# Side-chain replacements in an antibody Fv against ThiS

The starting design is a 240-residue antibody Fv that sits against the sulfur carrier protein ThiS from Pseudomonadota, using its CDR-H2, CDR-H3 and CDR-L3 loops.

Target sequence: MKIILNGVEKPLKAQTPITALLESEGFADKLVAVAVNGAFVPKSQHASALLKDGDQIEIVAPMQGG

Starting design: VH: QVQLQESGPGLVKPSETLSLTCTVSGGSISSGGYLWGWIRQPPGKGLEWIGSILTRRITFYNPSLKSRVTISVDTSKNQFSLKMNSMTAADTAVYYCARLRVRDSESPDPLLPAEFDYWGQGTLVTVSS VL: QSALTQPPSVSGAPGQRVAISCTGSSADPDVEYVIHWYQQLPRTAPKLLIYGNDKRPSGVPDRFSGSQSGTSASLVITGLQPEDEADYFCQSSDVLEGVSVFGTGTKVTVL

Computed backbone of the complex, before any changes:
């Protein structure tokens, strides 16, 4: 299957959880916010949230406070 | 320094859509490390977080309201906005916009706390036929 | 329902100490939420009073202090003054969990 990660198309195995995507993209131990198809996904749900073909994913590192 | 000001109608008819705008001055809405949020307070009652927006792309909504709320940003006007559909008398409240400051985690556990450090003065929205 | 419960009111005479609790509904003893506190004077917008459980922004008097233990947090006002008569709200937040919830609010009355 294919997903769109931060506007870029990527191949991915079916039934891949968000945690696996974060690991493959180098975010495994980073503090990042994730949205799927415009909907925020809490960090506690990343392991159980399975990605689907054509999903549009935003991964954003939160900004450092001032 | 940073100032927030709500604008929009004070009276909305039942079933109609509320549209509010928050204008930010003394700072850029595009600056990193902040979210921009909406909070409401029915007269004589407590505060309820409606939602917040990060980086113009990720929105966070109170689950009890998310089906009827949209938050958006207009960076060219340094503004962010609230739309709330299907208004009822129960939605009568003072509506505040506020800035949410993101803090770095200081512990080994990954928490990203954020606090509302600047608030608008609030605008009363009455839902009445 | 709110996840953060506060007493509806507390009162004290000038110079006394009052404490306001903020209690989560979760049974998790390793609370991962960070608590902030806001003061709302009559007919005004809320103002940040304490952030990160126990930190005061510039301009907040040191008679205001916060603490957190387990599923509960506390705001303490020592040397209570007439201008401290206001509503006080706690708030839990974590950006990565999308948590932003206010407590039920406490009215402080100065006798």
């Amino acid at each position: 299957m294919k997903i769109i990660l931060n506007g870029v198309e990527k191949p991915l195995k079916a039934q891949t959880p968000i945690t696996a995507l974060l690991e493959s993209e180098g975010f495994a131990d980073k503090l990042v916010a994730v949205a799927v198809n415009g909907a925020f996904v809490p960090k506690s749900q990343h392991a159980s949230a399975l990605l689907k073909d054509g999903d549009q994913i935003e991964i954003v590192a939160p900004m450092q406070g001032g | 320094q940073v100032q927030l000001q709500e604008s929009g109608p004070g009276l909305v008819k039942p079933s109609e859509t509320l549209s509010l705008t928050c204008t930010v001055s003394g700072g850029s809405i595009s600056s990193g490390g902040y979210l921009w949020g909406w909070i409401r307070q029915p007269p004589g009652k407590g505060l309820e977080w409606i939602g917040s927006i990060l980086t113009r792309r990720i929105t966070f909504y109170n689950p009890s309201l998310k089906s009827r709320v949209t938050i958006s940003v207009d960076t060219s006007k340094n503004q962010f906005s609230l739309k709330m559909n299907s208004m009822t008398a129960a939605d009568t409240a003072v509506y505040y916009c506020a800035r949410l400051r993101v803090r770095d985690s200081e512990s080994p556990d990954p928490l990203l706390p954020a606090e509302f450090d600047y608030w608008g003065q609030g605008t009363l929205v009455t839902v009445s036929s | 329902q709110s996840a953060l419960t506060q007493p509806p009111s507390v009162s004290g005479a000038p110079g006394q100490r009052v404490a306001i609790s903020c209690t989560g509904s979760s049974a998790d003893p390793d609370v991962e939420y960070v608590i902030h506190w806001y003061q709302q004077l009559p007919r005004t917008a809320p103002k940040l009073l304490i952030y990160g459980n126990d930190k005061r922004p510039s301009g907040v008097p040191d008679r205001f202090s916060g603490s957190q233990s387990g599923t509960s947090a506390s705001l303490v006002i020592t040397g209570l003054q007439p201008e401290d008569e206001a509503d006080y709200f706690c708030q839990s937040s974590d950006v990565l969990e999308g948590v932003s919830v206010f407590g039920t609010g406490t009215k402080v009355t100065v006798l």

Numbering is sequential along each chain, and antibody residues are marked heavy or light. All structures and binding effects described here come from computation and have yet to be tested by experiment.

In CDR-H2, heavy I58 lies across target A33, A35, F40 and V60, heavy F60 meets target F40, and heavy R57 forms a salt bridge with target E58. In CDR-H3, heavy V102 rests on target P62, heavy L112 on target L31 and P62, and heavy D104 hydrogen-bonds to target Q64. In CDR-L3, light L96 contacts target L31, V32 and K43, sharing a backbone hydrogen bond with the last, while light E97 hydrogen-bonds to target S44.

Each mutant is made from, and compared with, the best design so far, called the reference.

## Heavy I58P

The heavy I58P mutant is predicted to bind much more weakly than the starting design, which remains the reference. The isoleucine covers target A33, A35, F40 and V60, whereas the mutant cannot be placed reliably on the target. Proline restricts the backbone and lacks an amide hydrogen, so it may distort CDR-H2.

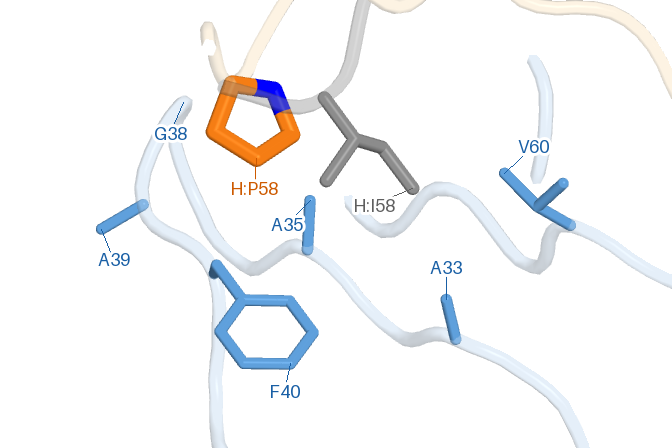
Heavy I58P beside target A33, A35, F40 and V60, with the old side chain in gray, the new one in orange and target residues in blue. Dashes in these pictures mark polar contacts in a single prediction; the discussion ignores those that don't recur across predictions.

## Heavy I58V and heavy F60I

Together, heavy I58V and F60I give tighter predicted binding, and this mutant becomes the reference. Heavy V58 keeps target A35 and F40 but gives up A33 and V60, while heavy I60 still meets target F40. Elsewhere, heavy T55 gains target V60, light V95 gains target P62, and light L96 gains target A33. The smaller side chains may let neighboring residues settle closer, although neither replacement can be credited alone.

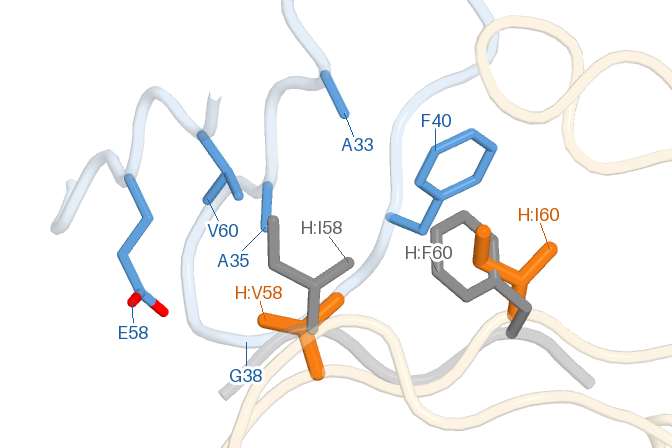
Heavy I58V and F60I with target A33, A35, F40 and V60.

## Heavy R57K

Heavy R57K leaves predicted binding essentially unchanged, and the reference keeps arginine. The salt bridge to target E58 gives way to simple packing against the same residue, which suggests that the bridge is dispensable when a long, positive side chain remains.

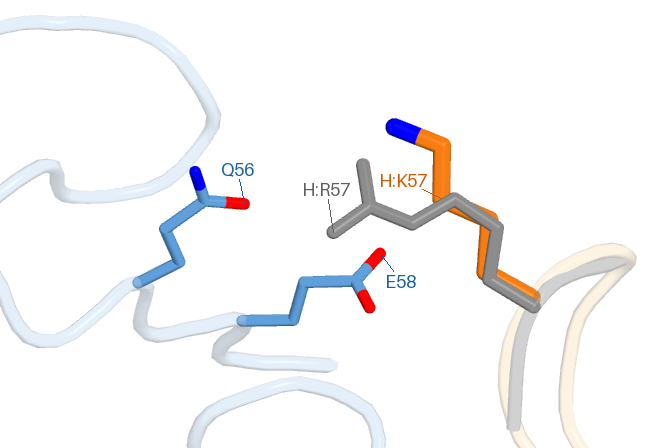
Heavy R57K near target Q56 and E58.

## Heavy T59A and heavy L112H

With heavy T59A and L112H, the Fv is predicted to bind far more weakly, so neither is kept. Heavy position 59 only grazes target F40 in either form. Heavy L112 lies against target P62 and M63, but histidine contacts target L31 instead, and light L96 picks up target P62. Losing leucine's nonpolar fit is a plausible cause, though the two replacements are not separated.

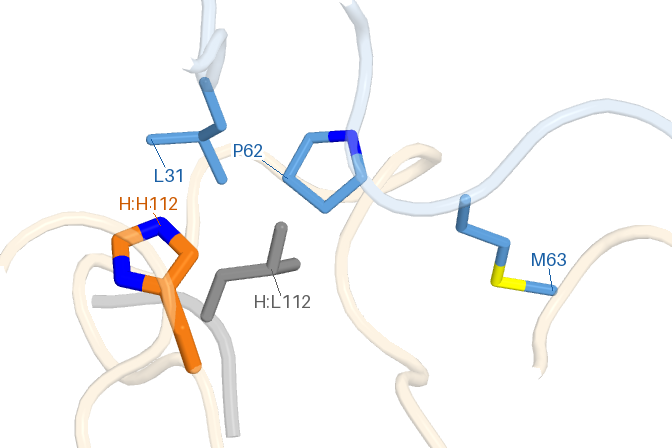
Heavy L112H with target L31, P62 and M63.

## Light E97F

Predicted binding falls sharply with light E97F, and the reference stands. Glutamate hydrogen-bonds to both the backbone and side chain of target S44. Phenylalanine rests against target K43 and S44 but cannot make those bonds, which probably accounts for the loss. Heavy D104 also loses contact with target M63.

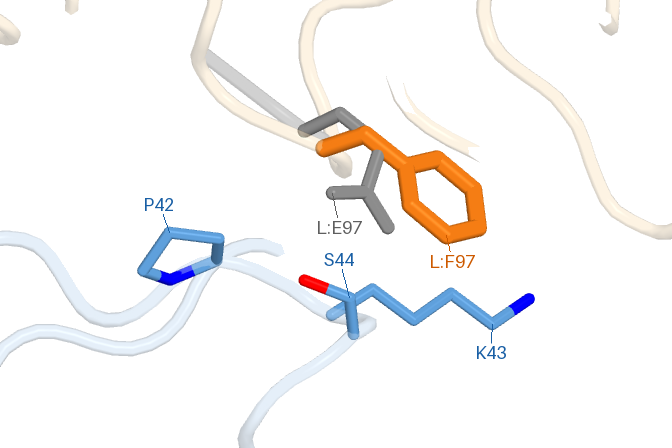
Light E97F beside target P42, K43 and S44.

## Heavy L111Y

The heavy L111Y mutant is predicted to bind more tightly and takes over as the reference. Leucine and tyrosine both make only marginal contact with target L31, so direct packing does not explain the gain. The adjacent heavy L112 now reaches target L31, suggesting an indirect effect on the shape of CDR-H3.

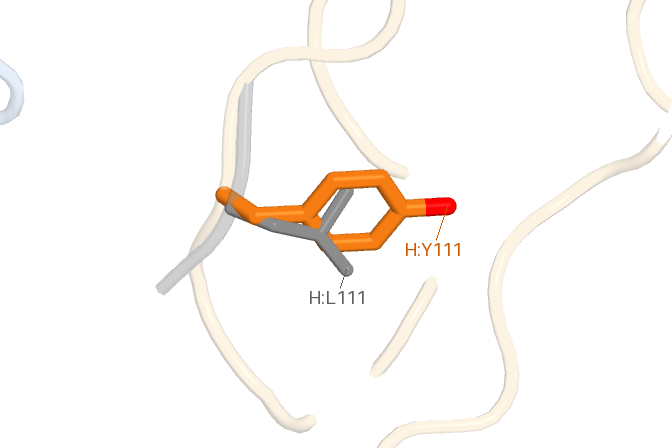
Heavy L111Y, with no target residue near enough to be drawn.

## Heavy G33A and light L96F

Combining heavy G33A with light L96F greatly weakens predicted binding, and both are dropped. Heavy position 33 stays peripheral, its faint contact shifting from target P62 and G65 to Q64. Light F96 retains the backbone bond to target K43 but trades target A33 for P62, while heavy L54, heavy L112 and light V95 all lose that proline. The larger ring may crowd them out, although the alanine could also contribute.

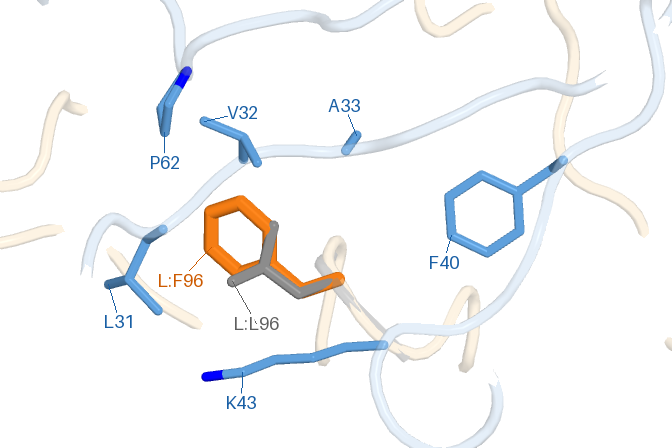
Light L96F among target L31, V32, A33, K43 and P62.

## Heavy V102T

Heavy V102T is predicted to bind much more weakly and is not retained. Valine only brushes target P62 and M63 in the reference, and threonine brushes M63 alone. These slight contacts hardly explain so large an effect. Heavy L112 also loses target L31, so the added hydroxyl may unsettle the loop.

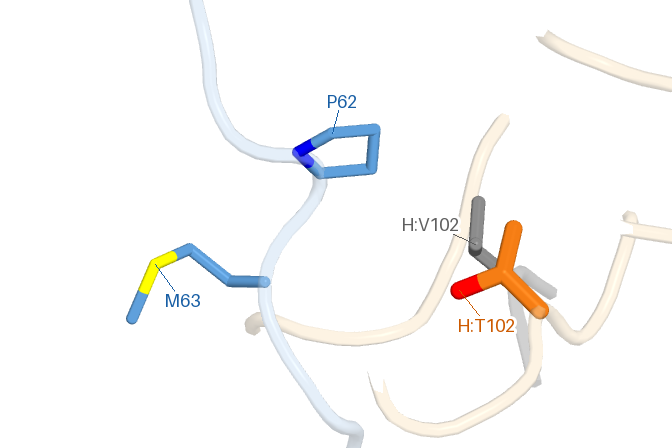
Heavy V102T near target P62 and M63.

## Heavy R103T and light V95F

Much weaker binding is predicted for heavy R103T with light V95F, leaving the reference unchanged. Heavy position 103 has little target contact in either form, while light position 95 moves from target P62 to A33. Heavy L54 makes the same switch, light L96 loses target A33, and heavy T55 loses target V60. A new hydrogen bond from heavy T55 to target E58 and contact between heavy V58 and target G38 apparently fail to compensate. The rearrangement cannot be assigned to either replacement alone.

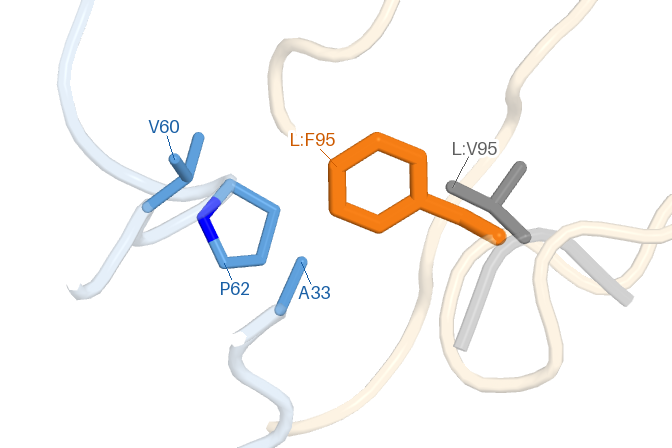
Light V95F with target A33, V60 and P62.

## Heavy I60V

The heavy I60V mutant is predicted to bind more weakly, so isoleucine stays. Both side chains lie against target F40, but valine is one carbon smaller and probably covers less of the ring.

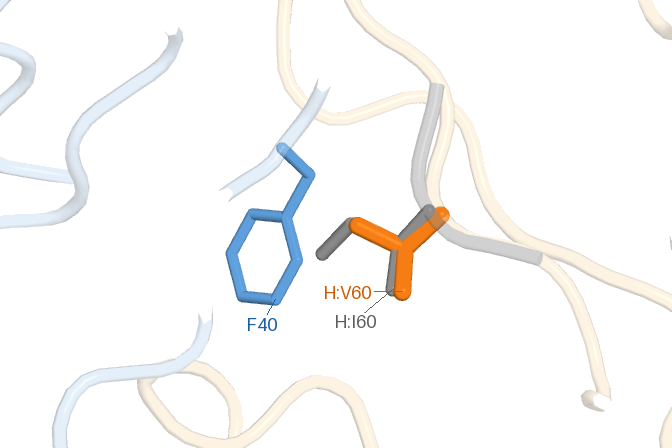
Heavy I60V beside target F40.

## Light E97Q and light G98P

Light E97Q and G98P together cause a large drop in predicted binding and are set aside. In the reference, light E97 hydrogen-bonds to target S44 and light G98 skims target F40. The mutant has no dependable modelled position on the target. Either the lost charge or proline's constraint on the CDR-L3 backbone could be responsible.

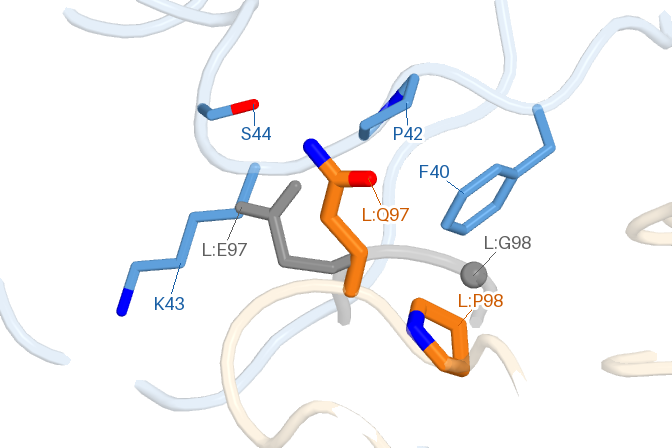
Light E97Q and G98P laid onto the reference pose, with target F40, P42, K43 and S44.

## Heavy L112F and light L96I

The mutant carrying heavy L112F and light L96I is predicted to bind far more weakly, and both leucines remain. In the reference, heavy L112 covers target L31, P62 and M63, and light L96 covers target L31, V32, A33 and K43. No trustworthy complex emerges for the mutant. Reshaping two residues that meet at target L31 may spoil their fit, but their separate effects are unresolved.

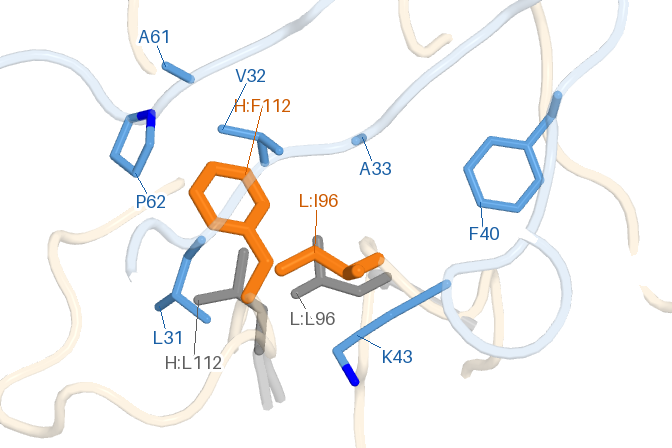
Light L96I and heavy L112F with target L31, V32, A33, K43 and P62.

## Heavy D104L

Heavy D104L tightens predicted binding and is carried into the reference. Aspartate lies against target M63, whereas leucine makes only glancing contact with target L31 and M63, so the contacts do not explain the improvement. Removing a charge beside these nonpolar residues may lower the cost of shedding water.

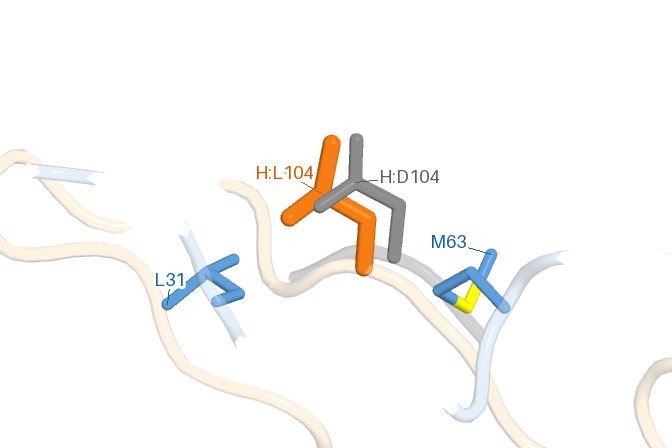
Heavy D104L near target L31 and M63.

## Heavy V58E and heavy L112W

With heavy V58E and L112W, predicted binding is far weaker, and the reference holds. Heavy V58 contacts target A35 and heavy L112 contacts target L31, P62 and M63, but the mutant's placement is too uncertain to give contacts. A charge on a nonpolar patch and an oversized ring are both plausible causes.

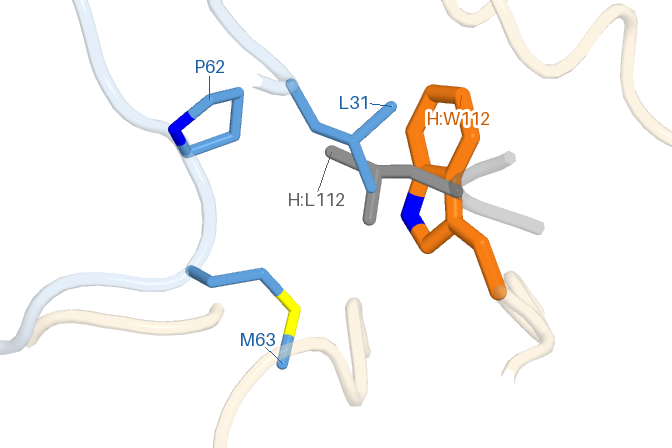
Heavy L112W laid onto the reference pose, with target L31, P62 and M63.

## Heavy S31F and heavy L112F

The mutant with heavy S31F and L112F is predicted to bind about as tightly as the reference and is not adopted. Heavy S31 has no consistent target contact, and phenylalanine there just reaches target P62 and G65. Heavy F112 preserves leucine's contacts with target L31, P62 and M63. This apparent tolerance points toward light L96I in the earlier pairing, although the reference and the accompanying replacement both differ.

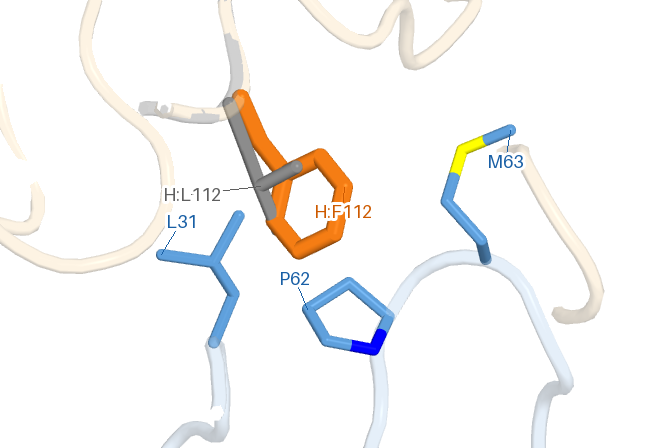
Heavy L112F with target L31, P62 and M63.

## The design with heavy I58V, F60I, D104L and L111Y

The best design overall carries heavy I58V, F60I, D104L and L111Y, with the light chain unchanged. It is predicted to bind much more tightly than the starting design, and its interface is modelled with confidence.

Final design: VH: QVQLQESGPGLVKPSETLSLTCTVSGGSISSGGYLWGWIRQPPGKGLEWIGSILTRRVTIYNPSLKSRVTISVDTSKNQFSLKMNSMTAADTAVYYCARLRVRLSESPDPYLPAEFDYWGQGTLVTVSS VL: QSALTQPPSVSGAPGQRVAISCTGSSADPDVEYVIHWYQQLPRTAPKLLIYGNDKRPSGVPDRFSGSQSGTSASLVITGLQPEDEADYFCQSSDVLEGVSVFGTGTKVTVL

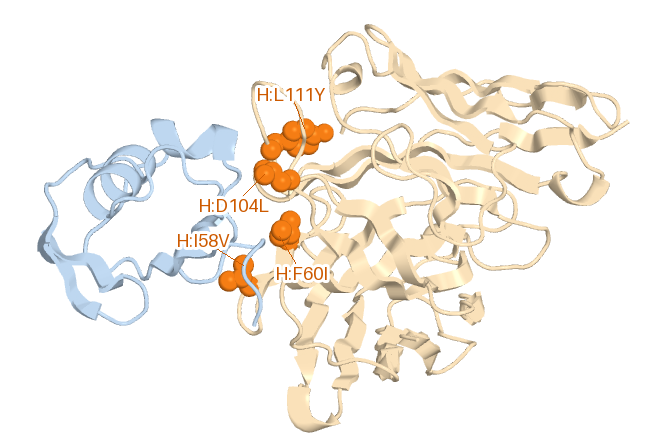
The whole final complex, with the target in pale blue, the binder in pale orange and side chains that differ from the start as orange spheres.

## What the predictions favor against ThiS

The predictions favor a nonpolar core of moderately sized side chains. Heavy V58 suits target A35, and heavy I60 suits target F40 better than valine does. Target P62 is surrounded by heavy L54, heavy L112, light V95 and light L96, while heavy V102 and L112 meet target M63. Light L96 also spans target L31 to A33 and bonds to the backbone of target K43. At the edge of CDR-H3, leucine is preferred at heavy 104 and tyrosine at heavy 111, despite little direct contact.

Among polar contacts, the predictions favor keeping light E97 hydrogen-bonded to target S44, while heavy 57 accepts arginine or lysine opposite target E58.

They disfavor proline at heavy 58, threonine at heavy 102 and phenylalanine at light 97. Less certainly, because the evidence comes from paired replacements, they also disfavor phenylalanine at light 95 or 96, isoleucine at light 96, proline at light 98, glutamate at heavy 58, and histidine or tryptophan at heavy 112, where phenylalanine appears tolerable.